User: The target is a PilZ domain-containing protein: MEGRKHTRFAVQLPVSFSGDQLSDGGTILNVSAEGCAITSDTVVGVAVYLQLTMQLREREEPVQVDLAAVRWVSKSRFGVEFIKIRPEEGERLKKFVKVLESTT

The starting antibody Fv, numbered sequentially along each chain, is: VH: QVQLQESGPGLVKPSETLSLTCTVSGGSVSDSDYFWGWIRQPPGKGLEWIGSILDPKDINYNPSLKSRVTISVDTSKNQFSLKMNSMTAADTAVYYCARQKFTTIDDDPGTLVFFLDYWGQGTLVTVSS VL: QSALTQPPSVSGAPGQRVAISCTGSSANIRGGKSIHWYQQLPRTAPKLLIYGNSKRPSGVPDRFSGSQSGTSASLVITGLQPEDEADYFCQSNDGSAGGLVFGTGTKVTVL

Structure prediction before any mutation:
Amino acid sequence: MEGRKHTRFAVQLPVSFSGDQLSDGGTILNVSAEGCAITSDTVVGVAVYLQLTMQLREREEPVQVDLAAVRWVSKSRFGVEFIKIRPEEGERLKKFVKVLESTT
Amino acid sequence: QVQLQESGPGLVKPSETLSLTCTVSGGSVSDSDYFWGWIRQPPGKGLEWIGSILDPKDINYNPSLKSRVTISVDTSKNQFSLKMNSMTAADTAVYYCARQKFTTIDDDPGTLVFFLDYWGQGTLVTVSS
Amino acid sequence: QSALTQPPSVSGAPGQRVAISCTGSSANIRGGKSIHWYQQLPRTAPKLLIYGNSKRPSGVPDRFSGSQSGTSASLVITGLQPEDEADYFCQSNDGSAGGLVFGTGTKVTVL
């Protein structure tokens, strides 16, 4: 599939997401430096904006994404693109993704 | 300080297209921290959000206007623009451009909010034959 | 779409307290929405006055305060001054899509 900048890696990691009208939790099913797929009992819409808090490692502070856009929805799953992430948080995410690359 | 200035015609004929441009100074239209919005106010009446743009992939429109509105950005001129087709007398209003901020206001986890922290002066657009 | 309803006008003498309500349906206010407030002085553009129900941007005097409870939000002006004579608008978001919904507006008159 052309168009992805980074490979997505399968995971099962906790995530919280919130916008002005919703706040809930879910599970990250795959992740890259630029986005992720999430499953949740909460239905979101395409073009919805969310703040994300991703628990990538049990013993570390969650990684925060300040703005993410929902790009697709399919049943209980939705995919987001990370639009704004602070540089420190972005570096933590990139390091995590690199560890996933080395273990697969 | 960021400043916004609307420019465009003050008079538009019925059924024609309105074209407005907002020039941004003291900041960048490509700054991913902000959306750039258009709002209108009929004389003596309230405010109506028209739409906002972050980039070409992230453009949001008022559903009641979406079928006839296009918002775009020109990074080389540091401008963003509004086009509104099929103008009628009901579209006579002062048109404002504004910077739309998003932020998290609560503790962990935060609540994502959107509001307009800087506005242009506004430009009156009259639709008249 | 749900509208945010404000009283058309309120008035007070200099030094007094006035309050402006912003009332929506339960979905608009109670559903986690934050309310923002704008001041529009005569013949000028609106200016951000309060965001996130109660937060003041730099430069906004502390005599302006905001709160939210249930389906209603309130802007309070204490120590009312002649320059506070303006229109005031509340604003919410329209469901996390970055869209904005404005209240009907309230004219504050200083007697």

Expert: All structures and binding effects discussed here are computed predictions, not measurements.

User: What does heavy F35Y with light K33N do?

Expert: Predicted affinity is far lower. In the starting sequence, heavy Phe35 rests against target Tyr49 and Leu67, and light Lys33 against target Asp20 and Gln21. The mutant cannot be placed reliably on the target, so its contacts are unknown, and neither substitution can be singled out.

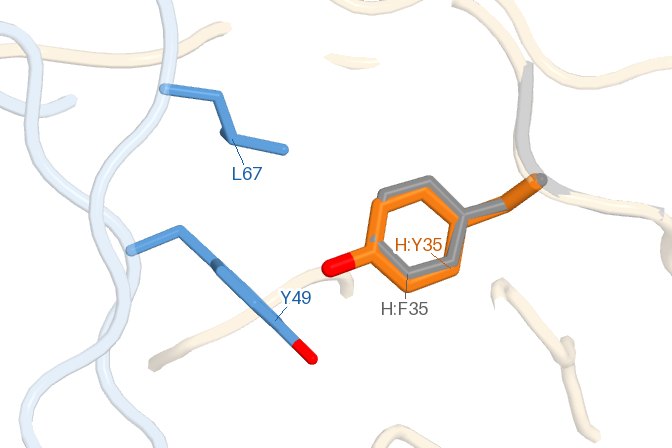
Heavy F35Y overlaid on the parent pose near target Tyr49 and Leu67, with the old side chain gray, the new one orange and target residues blue. The close-ups each come from a single predicted structure, whose polar contacts are dashed; some don't hold up in repeat predictions, and the text doesn't count them.

User: What about heavy N60D with light G32S?

Expert: This mutant is expected to be a weaker binder. Heavy position 60 only grazes target Tyr49 either way, while light Ser32 loses glycine's faint contact with target Asp20. Such small differences leave the decline unexplained.

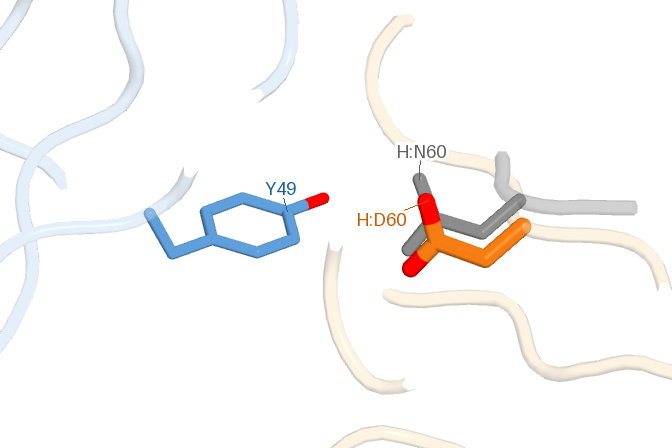
Heavy N60D beside target Tyr49.

User: And heavy S32D/D58Q with light S96N?

Expert: Predicted affinity is higher, and this becomes the parent sequence. Heavy Asp32 forms a salt bridge with target Lys84, which serine hardly reached. Heavy Gln58 trades a salt bridge to target Arg71 for a hydrogen bond and keeps its contacts with target Tyr49. Light Asn96 loses serine's backbone bond to that tyrosine. Elsewhere, heavy Lys57 loses both its unfavorable proximity to target Arg71 and its salt bridge with target Glu81. The gain cannot be assigned to one substitution.

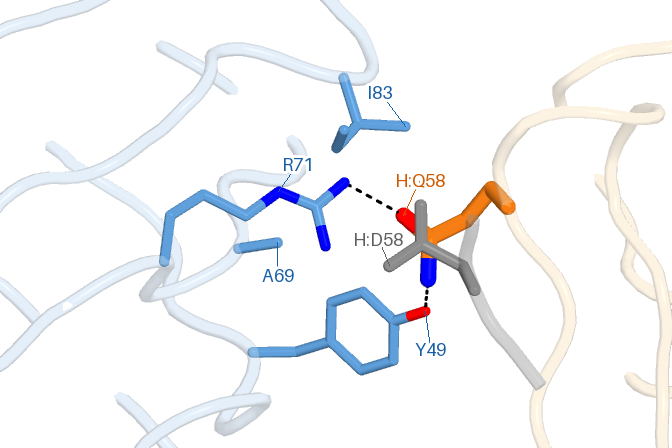
Heavy D58Q among target Tyr49, Ala69, Arg71 and Ile83.

User: What happens with light N93R?

Expert: The mutant is expected to be a stronger binder and is carried forward. Light Asn93 only brushes target Asp20, whereas arginine hydrogen-bonds to the backbone of target Tyr49. Its longer reach plausibly explains the benefit, though other contacts shift too: heavy Gln58 moves from target Tyr49 to Ile83, and heavy Leu112 gains contact with target Leu67.

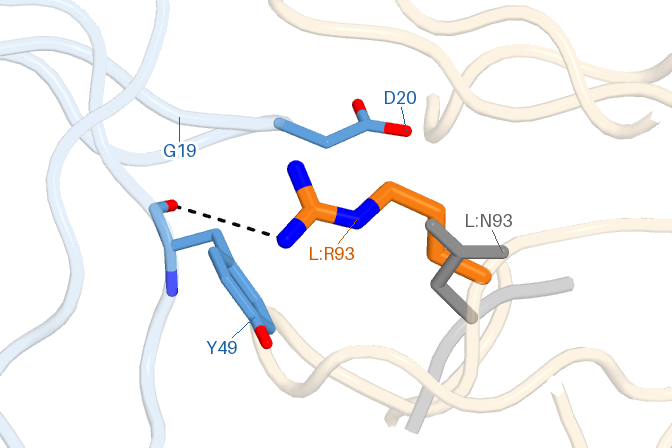
Light N93R with target Gly19, Asp20 and Tyr49.

User: How does heavy T111V/L112I fare?

Expert: Its predicted affinity is much lower. Heavy Leu112 lies against target Gly19, Tyr49, Leu50 and Leu67 and shares a backbone hydrogen bond with Gly19. Isoleucine loses Gly19 and Tyr49 while picking up target Gln51, and heavy Val111 loosens threonine's contact with target Asp20. Branching nearer the backbone may fit position 112 poorly, but either substitution could be responsible.

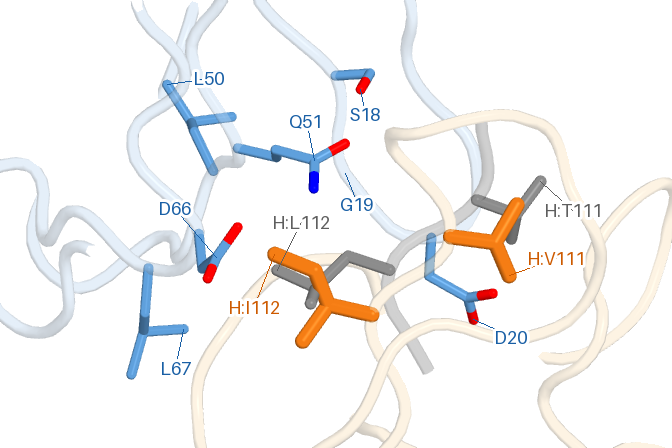
Heavy T111V/L112I near target Gly19, Asp20, Leu50, Gln51 and Leu67.

User: What about heavy F114L?

Expert: A much weaker binder is expected. Heavy Phe114 nestles against target Tyr49 and Leu67, while leucine makes no lasting target contact. Heavy Leu112 also loses target Leu67, and light Arg93 its bond to target Tyr49. The aromatic ring appears to fill space that a smaller hydrophobic side chain cannot.

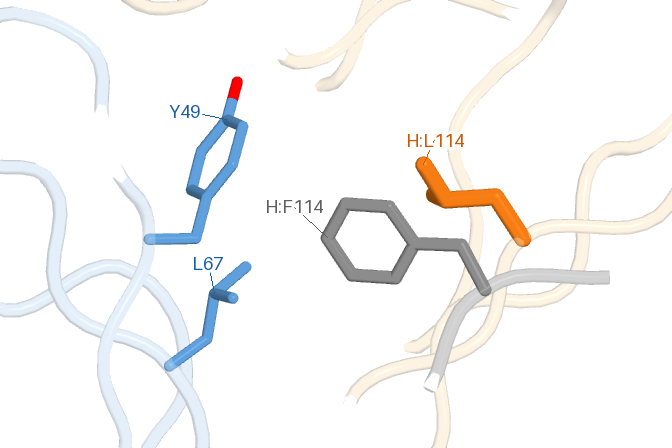
Heavy F114L beside target Tyr49 and Leu67.

User: And light G98N?

Expert: Predicted affinity is far lower. Light Gly98 skims target Ala47 and Tyr49, and asparagine adds hydrogen bonds to both backbones. However, heavy Asn60 stops packing against target Tyr49, heavy Leu112 loses target Leu67, and light Lys33 loses its bond to target Asp20. A side chain here may disturb the surrounding fit by more than its new bonds repay.

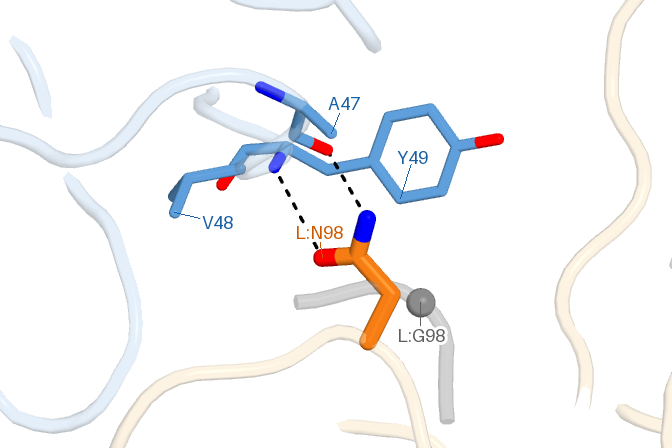
Light G98N with target Ala47, Val48 and Tyr49.

User: What does light S34G do?

Expert: It is expected to give a weaker binder. The backbone of light Ser34 hydrogen-bonds to target Asp20. Glycine loses that bond, and neighboring light Gly32 and Lys33 lose theirs to target Gln21 and Asp20. Added flexibility may unsettle this stretch of loop.

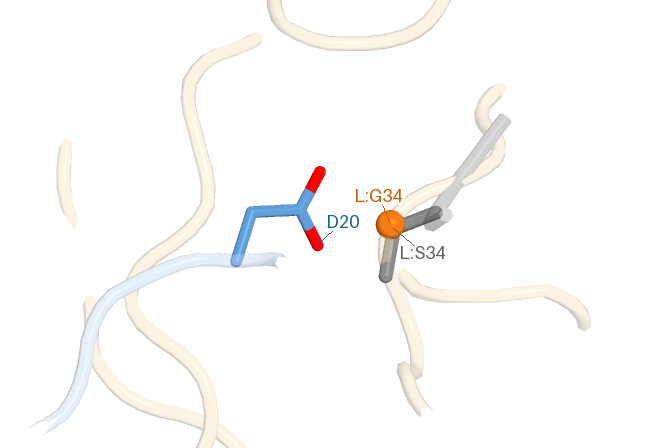
Light S34G beside target Asp20.

User: How about heavy T103V with light S34T?

Expert: Predicted affinity is higher, and both substitutions enter the parent sequence. Light Thr34 retains the backbone bond to target Asp20 and adds another through its side chain. Heavy position 103 has no persistent target contact before or after. The added bond is a plausible cause, although an indirect effect of the valine cannot be excluded.

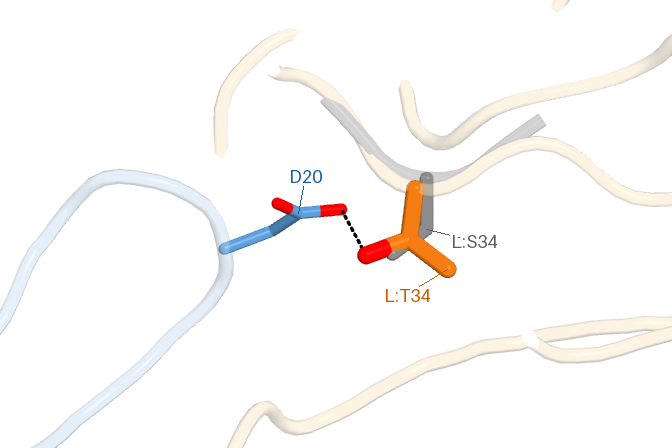
Light S34T beside target Asp20.

User: What happens with heavy D32L?

Expert: Predicted affinity is essentially unchanged, and the parent sequence keeps aspartate. Leucine gives up the salt bridge with target Lys84 and only grazes that residue and target Ile83. The bridge seems dispensable, perhaps because heavy Asp33 also pairs with the same lysine.

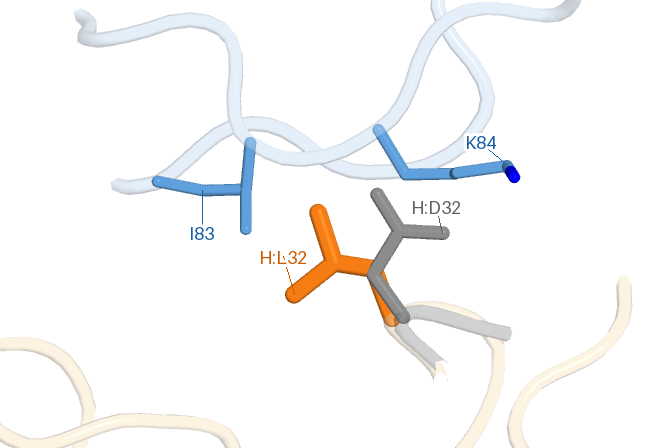
Heavy D32L near target Ile83 and Lys84.

User: And heavy D33N/L112F with light G98F?

Expert: This mutant is expected to be a far weaker binder. Heavy Asn33 replaces the salt bridge to target Lys84 with a hydrogen bond, and heavy Phe112 loses the backbone bond to target Gly19. Light Phe98 presses against target Ala47, Tyr49, Ala69 and Arg71. The antibody shifts, and heavy Phe35 loses target Tyr49 and Leu67. The added bulk may displace the interface, though the individual effects cannot be separated.

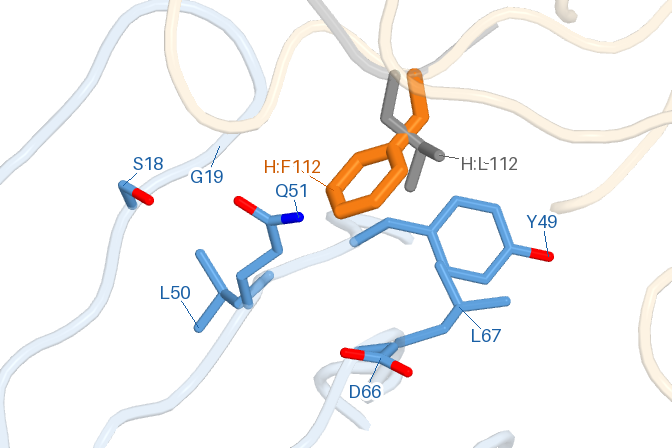
Heavy L112F, with the parent overlaid on the new pose, near target Gly19, Tyr49, Leu50, Gln51 and Leu67.

User: What about heavy L112H with light A97W?

Expert: Predicted affinity is much lower. Heavy His112 keeps the backbone bond to target Gly19 and adds a bond to the backbone of target Asp66, but loses target Tyr49 and Leu67. Light Trp97, like alanine, only skims the target. The likeliest explanation is that polar histidine poorly replaces leucine against this hydrophobic patch, although tryptophan may contribute.

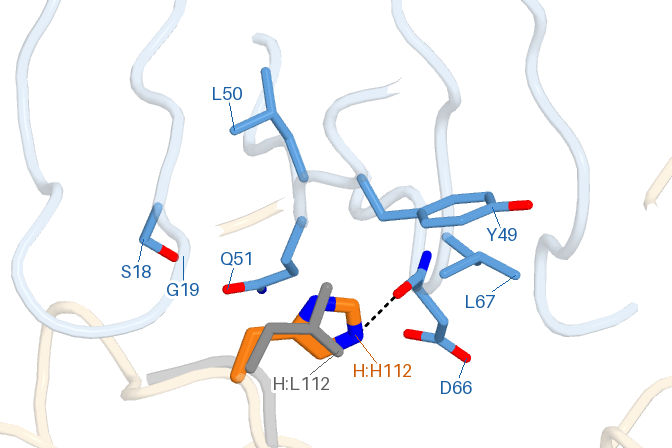
Heavy L112H among target Gly19, Tyr49, Leu50, Asp66 and Leu67.

User: How does heavy F114A with light N96L fare?

Expert: It is expected to be a much weaker binder. Heavy Ala114 loses the ring's contacts with target Tyr49 and Leu67. In the current parent sequence, light Asn96 sits against target Gly19, Leu22 and Val48 and bonds to the backbones of target Asp20 and Tyr49. Leucine preserves most of this, but its side chain cannot hydrogen-bond to Asp20. Given heavy F114L, the missing ring probably matters.

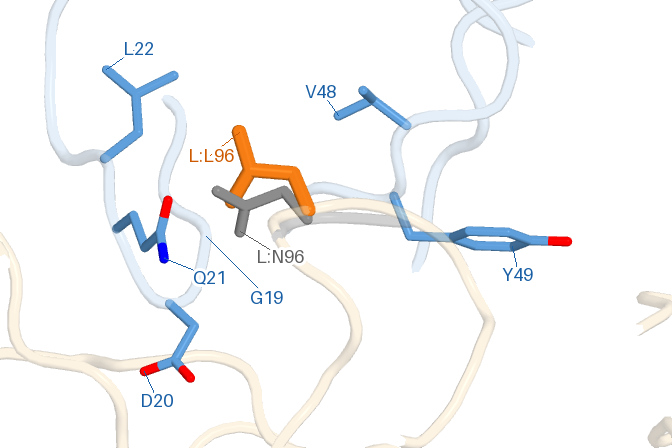
Light N96L among target Gly19, Asp20, Leu22, Val48 and Tyr49.

User: What does light N96S, a return to the starting residue, do?

Expert: Predicted affinity is far lower. Serine loses asparagine's packing and hydrogen bonds, merely brushing target Val46 and Val48. Light Gly32 and Lys33 also lose their bonds to target Gln21 and Asp20. This lone substitution suggests that, in the present sequence, light Asn96 helps hold the light chain against that target loop.

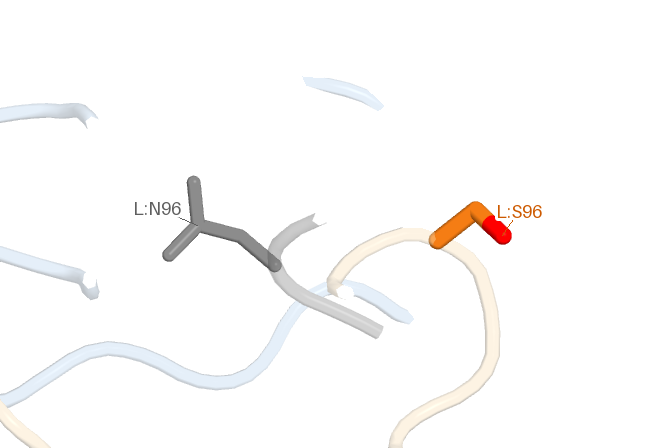
Light N96S, with the parent overlaid on the new pose and no target residue near enough to draw.

User: And heavy T104K/T111H?

Expert: A weaker binder is expected. Heavy Lys104 contacts target Gln51 as threonine does, but heavy His111 loses threonine's close fit against target Asp20. Light Lys33 also lets go of that aspartate. A looser hold there may explain the decline, though neither substitution is tested alone.

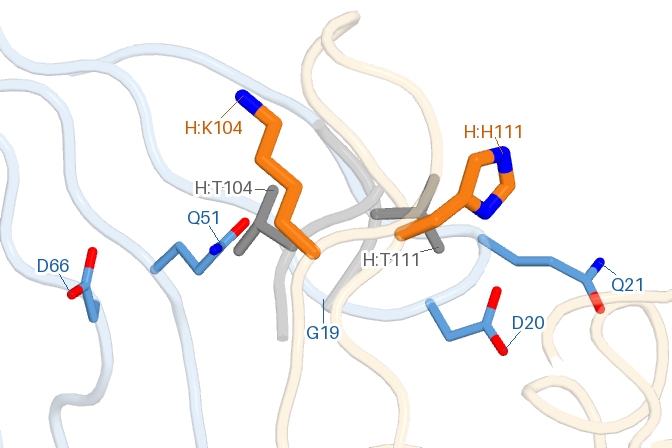
Heavy T104K/T111H near target Gly19, Asp20, Gln21, Gln51 and Asp66.

User: What about heavy F35R/G110A?

Expert: Predicted affinity is much lower. In the parent sequence, heavy Phe35 covers target Tyr49 and Leu67, and the backbone of heavy Gly110 bonds to target Ser18. The mutant has no dependable modelled placement, so explanations are tentative: arginine may bring an unwelcome charge to a hydrophobic patch, or alanine may restrict the loop's shape.

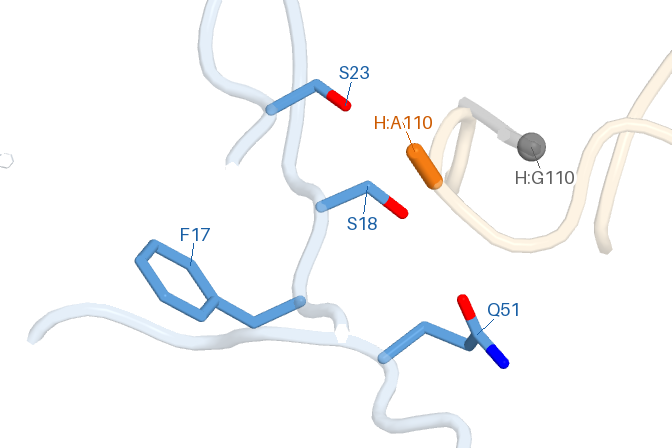
Heavy G110A overlaid on the parent pose near target Phe17, Ser18, Ser23 and Gln51.

User: What happens with heavy P109Y and light N96L?

Expert: The mutant is expected to be a far weaker binder. Heavy Tyr109 contacts target Ser23 as proline does. Light Leu96 here keeps none of asparagine's stable contacts, and light Lys33 loses target Asp20. This fits a need for asparagine at light position 96, although removing the rigid proline could also carry a cost.

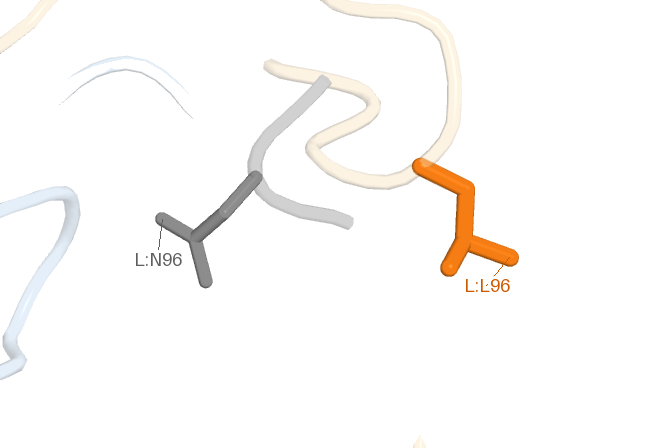
Light N96L, with the parent overlaid on the new pose and no target residue within drawing range.

User: Which sequence is best overall?

Expert: The one carrying heavy S32D/D58Q/T103V and light S34T/N93R/S96N, whose predicted affinity is far higher than that of the starting antibody: VH: QVQLQESGPGLVKPSETLSLTCTVSGGSVSDDDYFWGWIRQPPGKGLEWIGSILDPKQINYNPSLKSRVTISVDTSKNQFSLKMNSMTAADTAVYYCARQKFVTIDDDPGTLVFFLDYWGQGTLVTVSS VL: QSALTQPPSVSGAPGQRVAISCTGSSANIRGGKTIHWYQQLPRTAPKLLIYGNSKRPSGVPDRFSGSQSGTSASLVITGLQPEDEADYFCQSRDGNAGGLVFGTGTKVTVL

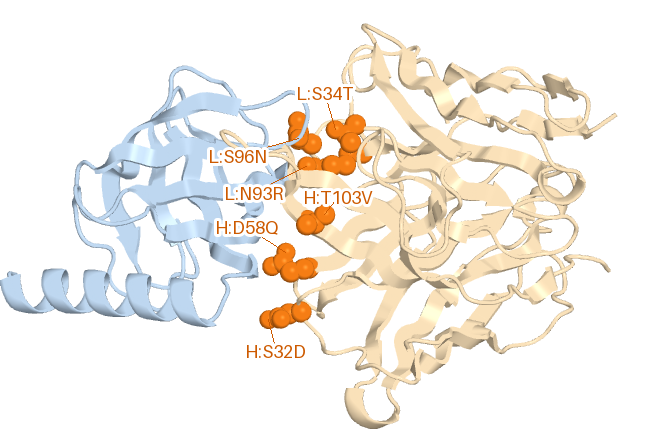
The final complex, with the target pale blue, the antibody pale orange and side chains that differ from the start as orange spheres.

User: What does this target want from a binder?

Expert: The predictions favor closely fitted hydrophobic side chains over target Tyr49 and Leu67: phenylalanine at heavy positions 35 and 114, and leucine at heavy 112. The evidence is cleanest for heavy Phe114, since the other two change only alongside further substitutions.

They also favor hydrogen bonds to the target loop from Gly19 to Gln21 and to the backbone of target Tyr49. The light chain supplies these with a long donor at Arg93, an amide at Asn96 and a small hydroxyl side chain at Thr34, supported by Gly32 and Lys33. Elsewhere, heavy Gln58 bonds to target Arg71 and heavy Asp33 pairs with target Lys84, while a second acid at heavy 32 appears optional.

The predictions argue against shrinking heavy Phe114, altering the shape or polarity of its hydrophobic partners, replacing light Asn96, putting glycine at light 34, or enlarging light Gly98. They favor new contacts that leave the hydrophobic patch covered and the hold on target Asp20 intact.